Design review of a minibinder against a Halobacteriales DUF433 domain-containing protein

Target sequence: MAEIVSTPEVLGGKPRIEGRRIGVHQVVSLVVDGNLMPEEMAVRYDLELADIHRAITYYYDNPEEIRAVQKRRQENIENADPIRPEDLGIEPRDTADPKPRSDD

Starting binder, 90 residues: MDEKEIREFYEELLAAGDNEEKIDKIINKYGEEKFYKLQKELVKNLAKKYPGNEEVLSLLLEANEAVFDFMLTDSLDNIRRAIRLIRKIQ

This is the structural model for those sequences.
Amino acid sequence: MAEIVSTPEVLGGKPRIEGRRIGVHQVVSLVVDGNLMPEEMAVRYDLELADIHRAITYYYDNPEEIRAVQKRRQENIENADPIRPEDLGIEPRDTADPKPRSDD
Amino acid sequence: MDEKEIREFYEELLAAGDNEEKIDKIINKYGEEKFYKLQKELVKNLAKKYPGNEEVLSLLLEANEAVFDFMLTDSLDNIRRAIRLIRKIQ
Repeated sequence: MAEIVSTPEVLGGKPRIEGRRIGVHQVVSLVVDGNLMPEEMAVRYDLELADIHRAITYYYDNPEEIRAVQKRRQENIENADPIRPEDLGIEPRDTADPKPRSDD
Repeated sequence: MDEKEIREFYEELLAAGDNEEKIDKIINKYGEEKFYKLQKELVKNLAKKYPGNEEVLSLLLEANEAVFDFMLTDSLDNIRRAIRLIRKIQ
């Protein structure tokens, strides 16, 4: 039976399903915040259903901890800025795509 | 950021391939924030070798987007996808 554990070398110490690199915050994002049913997650990630429910229970017992993990990840995304096509020198092809030009 | 460090990072990624444990070790070595910054610089450095090659540059954009998806989801499938995309550029 897997427990929820935190070890520095996996997921940076975030709470996770023992024996897996699957964090409680991932289960929460997919199942609680998203639309994936626990049974679907179990099949997709090759997990026992009980372990998914154990992660969800951990979240209900520690909601601020898990939301802080999610918030920190969101902040990393906001600071990271995706590379844009123009950053790599990819230009729109106006002659190959005859749409009205507008830089308004 | 040191060009030698970016080259070492690139070699580590290629050597890791699809291996989850090896990818995780790379992430732990640098930390998530620096991992992403190194990946951005790697993409930019690779892009300089293929000026005007939209097919290659599009693969590089897609690889950077995959690492963004990892930053949001913590799912290593996205890093595996990014590595596979970068490998196609040879």

The site had two parts. Target Lys14, Arg21 and Arg73 formed a basic patch, met by binder Asp24, Glu32 and Asp74. A largely nonpolar stretch from target Ile77 to Ile90 lay along binder helices 3 and 4. All structures and outcomes here were computed by prediction, and none was measured in an assay. Residues below belong to the binder unless marked as the target's.

Round 1. Where Glu32Met, Val43Leu and Phe68Tyr were made, predicted affinity fell steeply, and the starting design stood. Glu32 had paired with target Lys14 and Arg73, while Val43 and Phe68 had rested on the nonpolar stretch. The variant could not be placed reliably. Losing the acid was a plausible cause, though it was not tested alone.

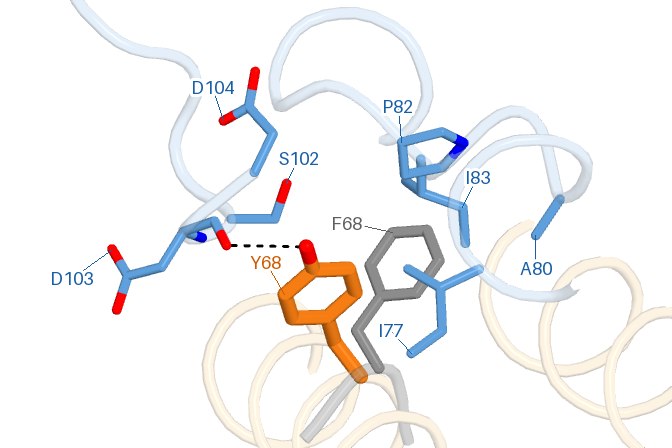
Phe68Tyr near target Ala80 and Pro82, with the old side chain gray, the new one orange and target residues blue. Dashes in these pictures mark polar contacts in a single prediction; the discussion ignores those that don't recur across predictions.

Round 2. Versus the best design so far, the Glu54His and Leu60His variant was predicted to bind about equally well, and was not kept. In helix 4, His54 gained contact with target Ile90 and Glu91, while His60 made no lasting contact. Asn64 lost its hold on target Ile83, as did Leu61 on target Ile90, so gains and losses may have cancelled.

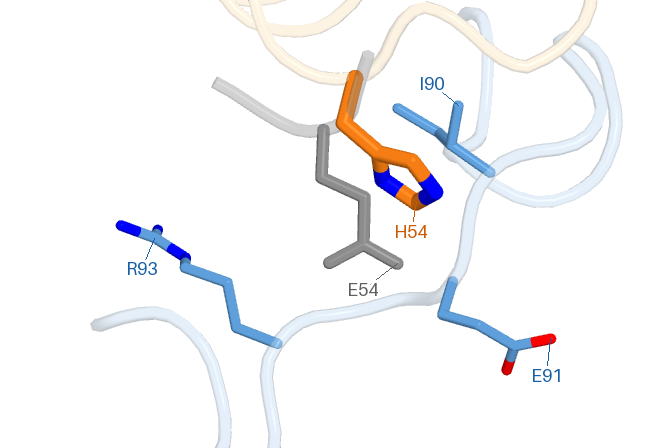
Glu54His beside target Ile90, Glu91 and Arg93.

Round 3. The Met71Lys variant lost much of its predicted affinity and was dropped. Met71, in helix 4, had lain against target Asn76 and hydrogen-bonded through its backbone to target Arg73. No dependable complex emerged, but a positive charge so near that arginine was probably unfavorable.

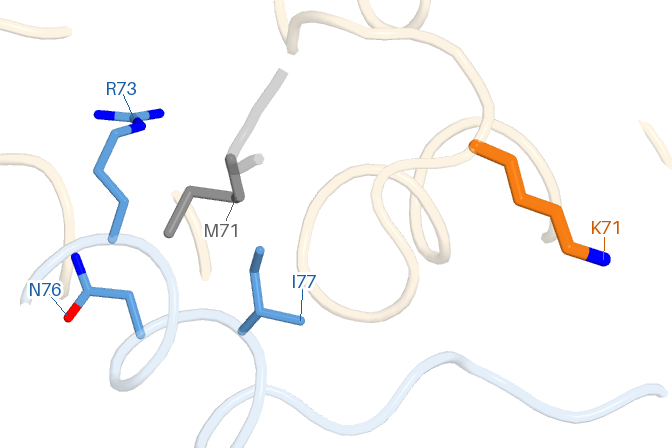
Met71Lys, overlaid on the earlier pose, with target Arg73, Asn76 and Ile77.

Round 4. Swapping in Glu32Pro and Lys40Ile left a far weaker predicted binder, which was discarded. Its placement was uncertain. Proline could not keep the salt bridges of Glu32 and may have distorted helix 3, while isoleucine could not reproduce the hydrogen bonds from Lys40 to the backbone of target Ala80 and Asp81.

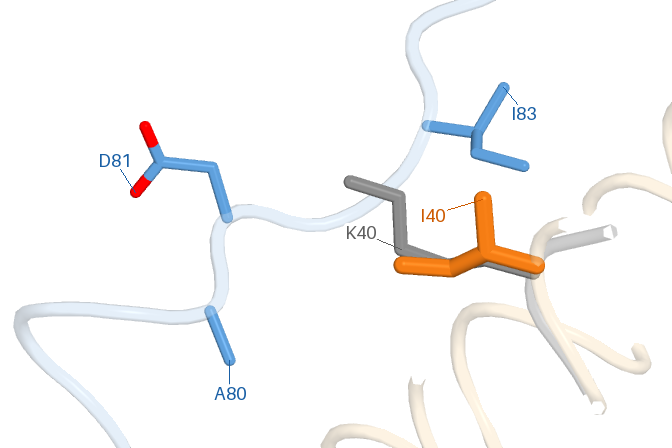
Lys40Ile beside target Ala80, Asp81 and Ile83.

Round 5. With Ala47Tyr and Phe70Asp, computed affinity dropped sharply, and neither was kept. Ala47 had touched target Leu88, and the Phe70 backbone had bonded to target Arg73. Without a trustworthy model, crowding at position 47 and loss of the ring at 70 both remained possible causes.

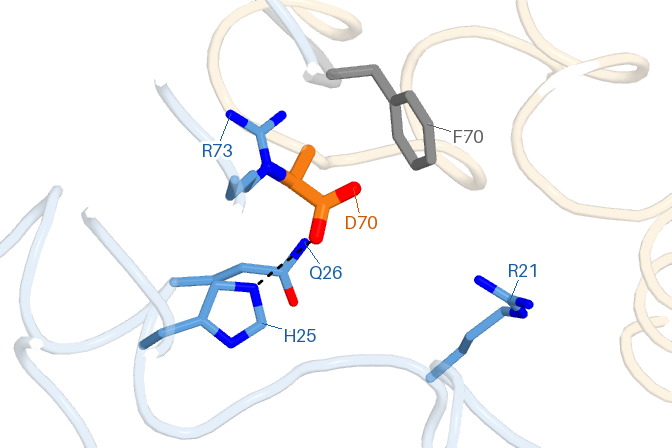
Phe70Asp with target Arg21, His25, Gln26 and Arg73.

Round 6. Against the best design so far, the variant with Glu20Gln, Tyr36Asp, Leu57Ile and Phe68Tyr was predicted to bind about as well, and was not adopted. Gln20 reached target Arg21, but Asp36 gave up target Ala80, and Glu32 lost its bridge to target Lys14. Ile57 and Tyr68 kept their predecessors' contacts, which suggested that Phe68Tyr had not driven the loss in round 1.

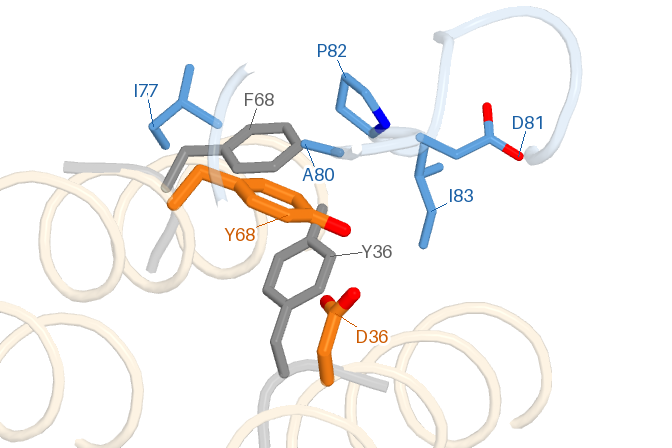
Phe68Tyr and Tyr36Asp around target Ile77, Ala80 and Pro82.

Round 7. The Leu61Glu and Leu76Met variant lost predicted affinity and was set aside. Leu61 had nestled among target Ile83, Pro85, Leu88 and Ile90, and Leu76 had touched target Arg21. The new arrangement was unresolved, but burying a charge in that nonpolar cluster seemed the likelier cost.

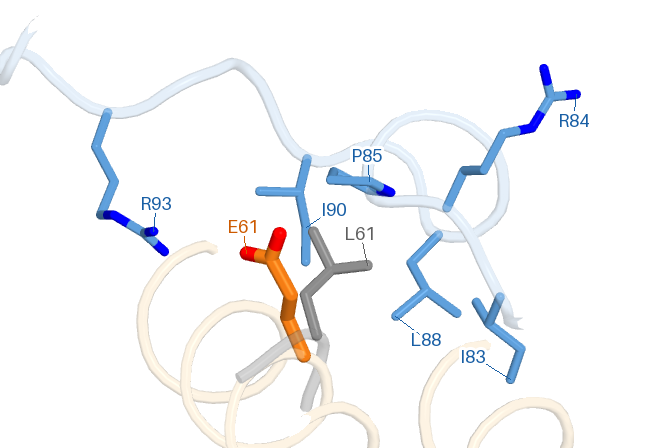
Leu61Glu among target Ile83, Pro85, Leu88 and Ile90.

Round 8. Swapping in Lys40Trp and Leu57Val gave a weaker predicted binder, which was not kept. Val57 still met target Leu88 and Ile90. Trp40 lay against target Ala80, Asp81 and Pro82 without the lysine's hydrogen bonds, so added bulk apparently did not make up for them.

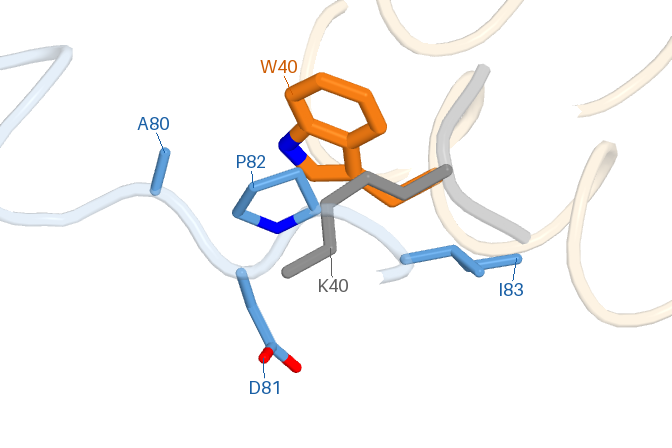
Lys40Trp beside target Ala80 through Ile83.

Round 9. Where Glu20Gln was made alone, predicted affinity climbed, giving a new best design so far. In helix 2, Glu20 had lacked a stable partner, whereas Gln20 leaned on target Arg21, and Asn28 gained a hydrogen bond to the backbone of target Pro8. The other replacements in round 6 may have masked this benefit.

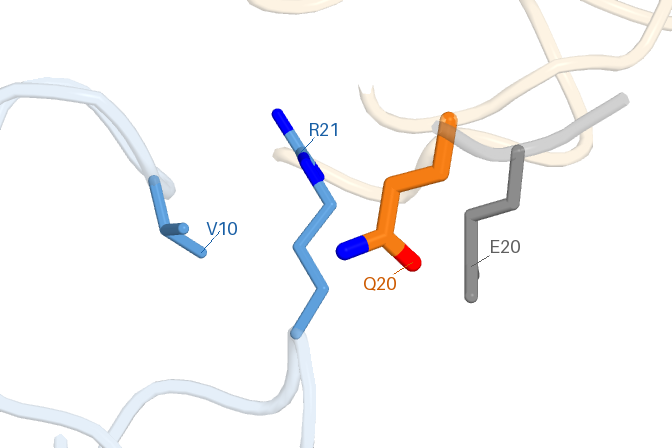
Glu20Gln near target Val10 and Arg21.

Round 10. Versus the best design so far, the Glu54Gln and Ser58Arg variant was the stronger predicted binder, and both were carried forward. These helix 4 positions had hardly engaged the target. Both now met target Ile90 and bonded to the backbone of target Glu91, with Gln54 also bonding to target Gly89. These gains presumably outweighed the closeness of Arg58 to the like charge of target Arg93.

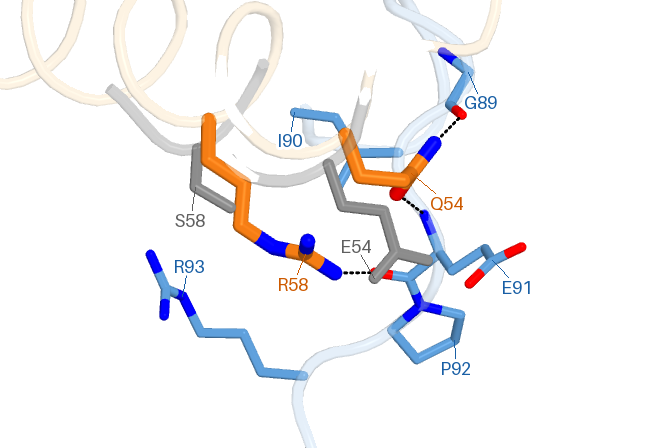
Glu54Gln and Ser58Arg along target Gly89 through Arg93.

Round 11. The Asp74Gln variant lost a great deal of predicted affinity and was rejected. From the loop after helix 4, Asp74 had formed salt bridges with target Lys14 and Arg73 and a hydrogen bond with target His25. Neutral Gln74 lost these while keeping the backbone bond to target Arg21, which pointed to a need for negative charge.

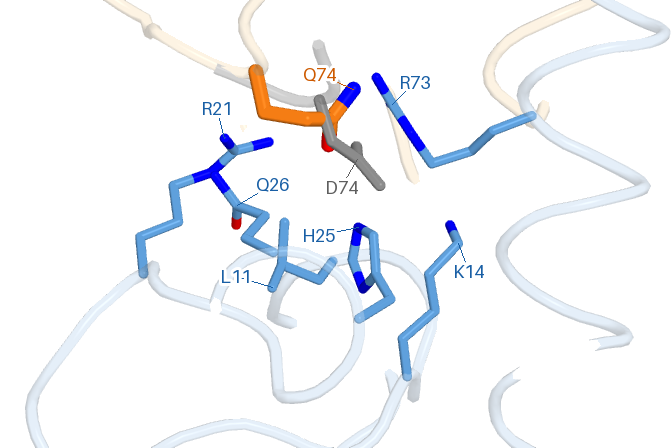
Asp74Gln with target Lys14, Arg21, His25 and Arg73.

Round 12. Swapping in Lys37Gln and Leu72Lys produced a stronger predicted binder, and both were retained. Gln37 only grazed target Asn79 and Ala80, and Lys72 rested against target Ile77 as the leucine had. The contacts did not explain the gain.

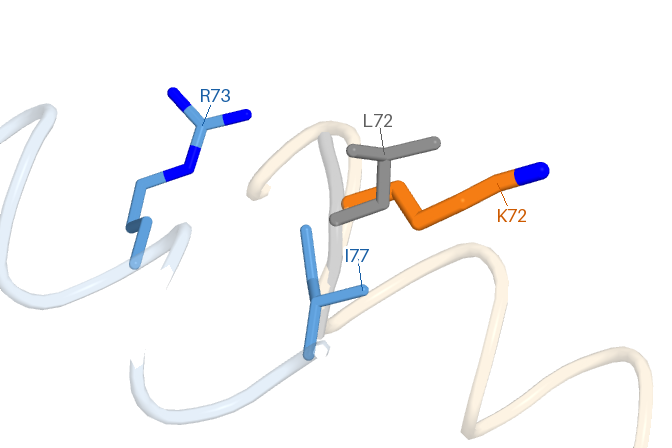
Leu72Lys beside target Arg73 and Ile77.

Round 13. Where Ala47Ile, Arg58Tyr, Asn64Leu and Asp74Ala were made, modelled affinity plunged, and all were dropped. No reliable complex was found. The replacements removed the side chains that had bonded to the backbone of target Glu91 and Ile83, along with the acid facing target Lys14. Given round 11, that last loss may have sufficed.

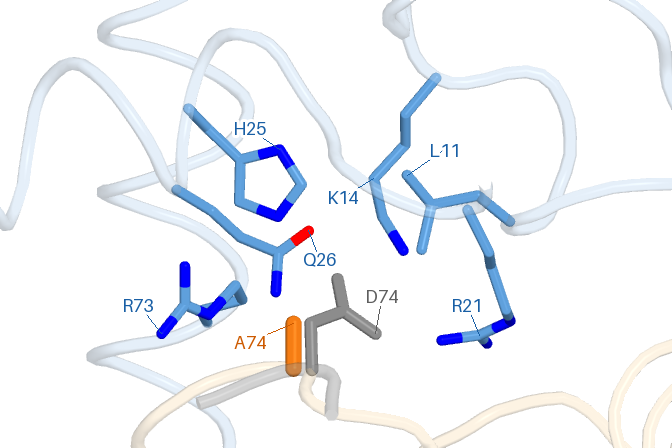
Asp74Ala, overlaid on the earlier pose, with target Lys14, His25 and Arg73.

Round 14. Compared with the best design so far, the Tyr36Phe and Leu60Phe variant was predicted to be weaker, and was not kept. Phe36 held target Ala80 and added target Pro82, while position 60 still only brushed target Leu88. These contacts offered no clear reason for the decline.

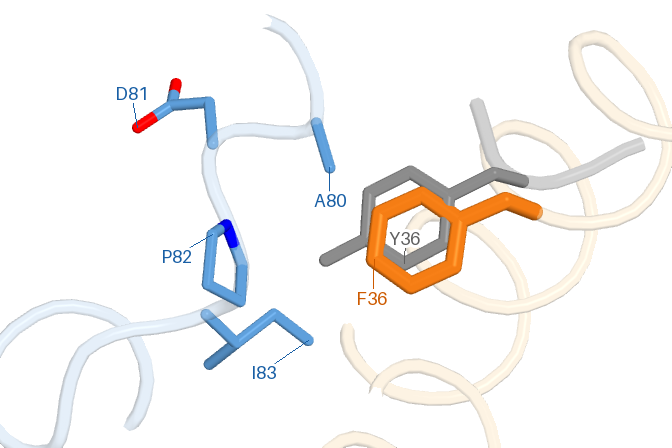
Tyr36Phe near target Ala80 and Pro82.

Round 15. The Asp24Trp and Tyr36Arg variant lost predicted affinity heavily and was discarded. Asp24 had paired with target Arg21 and bonded to the backbone of target Leu11. The binder now shifted, with Trp24 against target Tyr45, Arg36 disengaged and Glu32 parted from target Lys14. Removing an acid while adding a base probably suited the basic patch poorly.

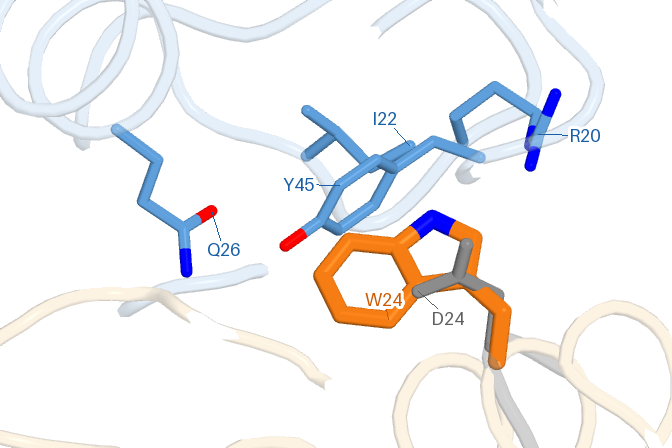
Asp24Trp, with the old binder overlaid on the new pose, near target Arg20, Ile22, Gln26 and Tyr45.

Round 16. Swapping in Phe70Tyr, Asp74Glu and Ser75Asp strengthened predicted binding, and all were kept. The hydroxyl added at position 70 allowed a hydrogen bond to target Arg21, while Asp75 had no regular partner. Glu74 kept the bridge to target Lys14 and restored one to target Arg73, seen in earlier designs. Its longer reach may have helped, but no variant isolated it.

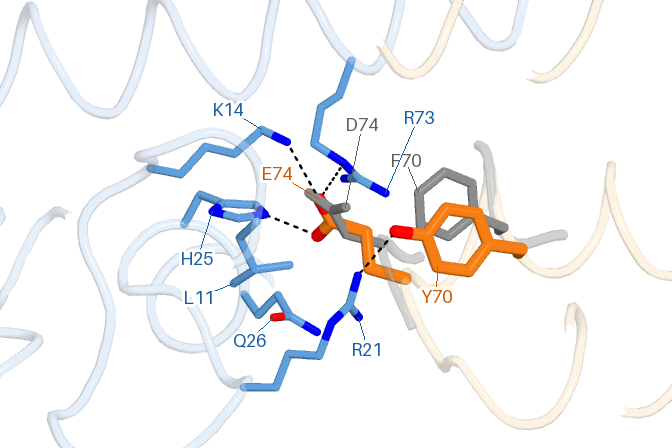
Asp74Glu and Phe70Tyr with target Lys14, Arg21, His25 and Arg73.

Round 17. With Asn28Ser, Glu33Gly, Asp69Met and Met71Leu, predicted affinity rose, and all were adopted. Ser28 bonded to the backbone of target Pro8 and met target Glu9, where Asn28 had by then made only glancing contact. Leu71 kept the backbone bond to target Arg73, while Gly33 and Met69 had little or no contact. Gln37 and Glu74 gained hydrogen bonds to target Asn79 and Gln26 respectively. Credit could not be assigned to any one replacement.

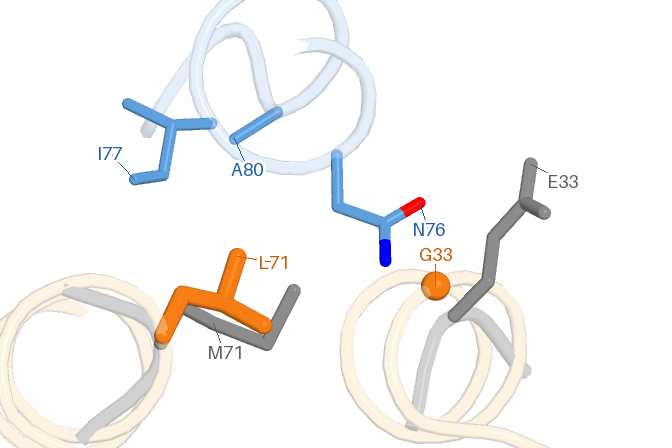
Met71Leu and Glu33Gly near target Asn76, Ile77 and Ala80.

The round 17 design was the best overall, with a confidently modelled interface and far stronger predicted binding than the start.

Final sequence: MDEKEIREFYEELLAAGDNQEKIDKIISKYGEGKFYQLQKELVKNLAKKYPGNQEVLRLLLEANEAVFMYLKTEDLDNIRRAIRLIRKIQ

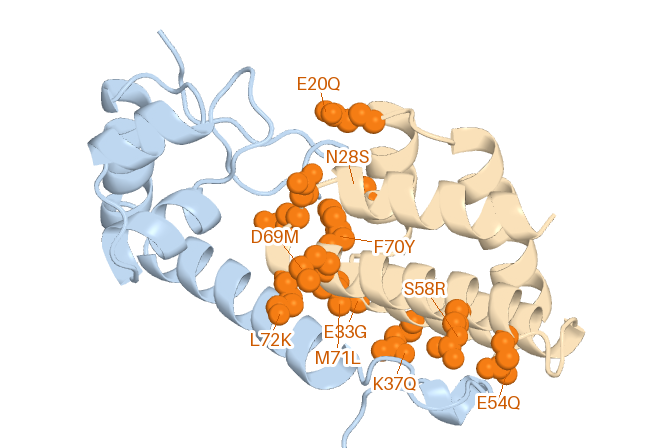
The final complex, with the target pale blue, the binder pale orange and side chains changed from the start as orange spheres.

At the target's basic patch, the predictions favored acids: most clearly at binder position 74, where glutamate served in the best design, and probably at 24 and 32. Near target Arg21, they favored glutamine at 20 and, as part of a group, tyrosine at 70.

Along the target's nonpolar stretch, they favored hydrophobic side chains at 57 and 61 and an aromatic ring at 68, flanked by hydrogen-bonding partners for the exposed target backbone: Lys40, Gln54, Arg58 and Asn64. The clearest things to avoid were a neutral residue at 74 and lysine at 71. Combined replacements also argued, less directly, against a charge at 61, nonpolar side chains at 40, bulk at 47 and loss of the acids at 24 and 32.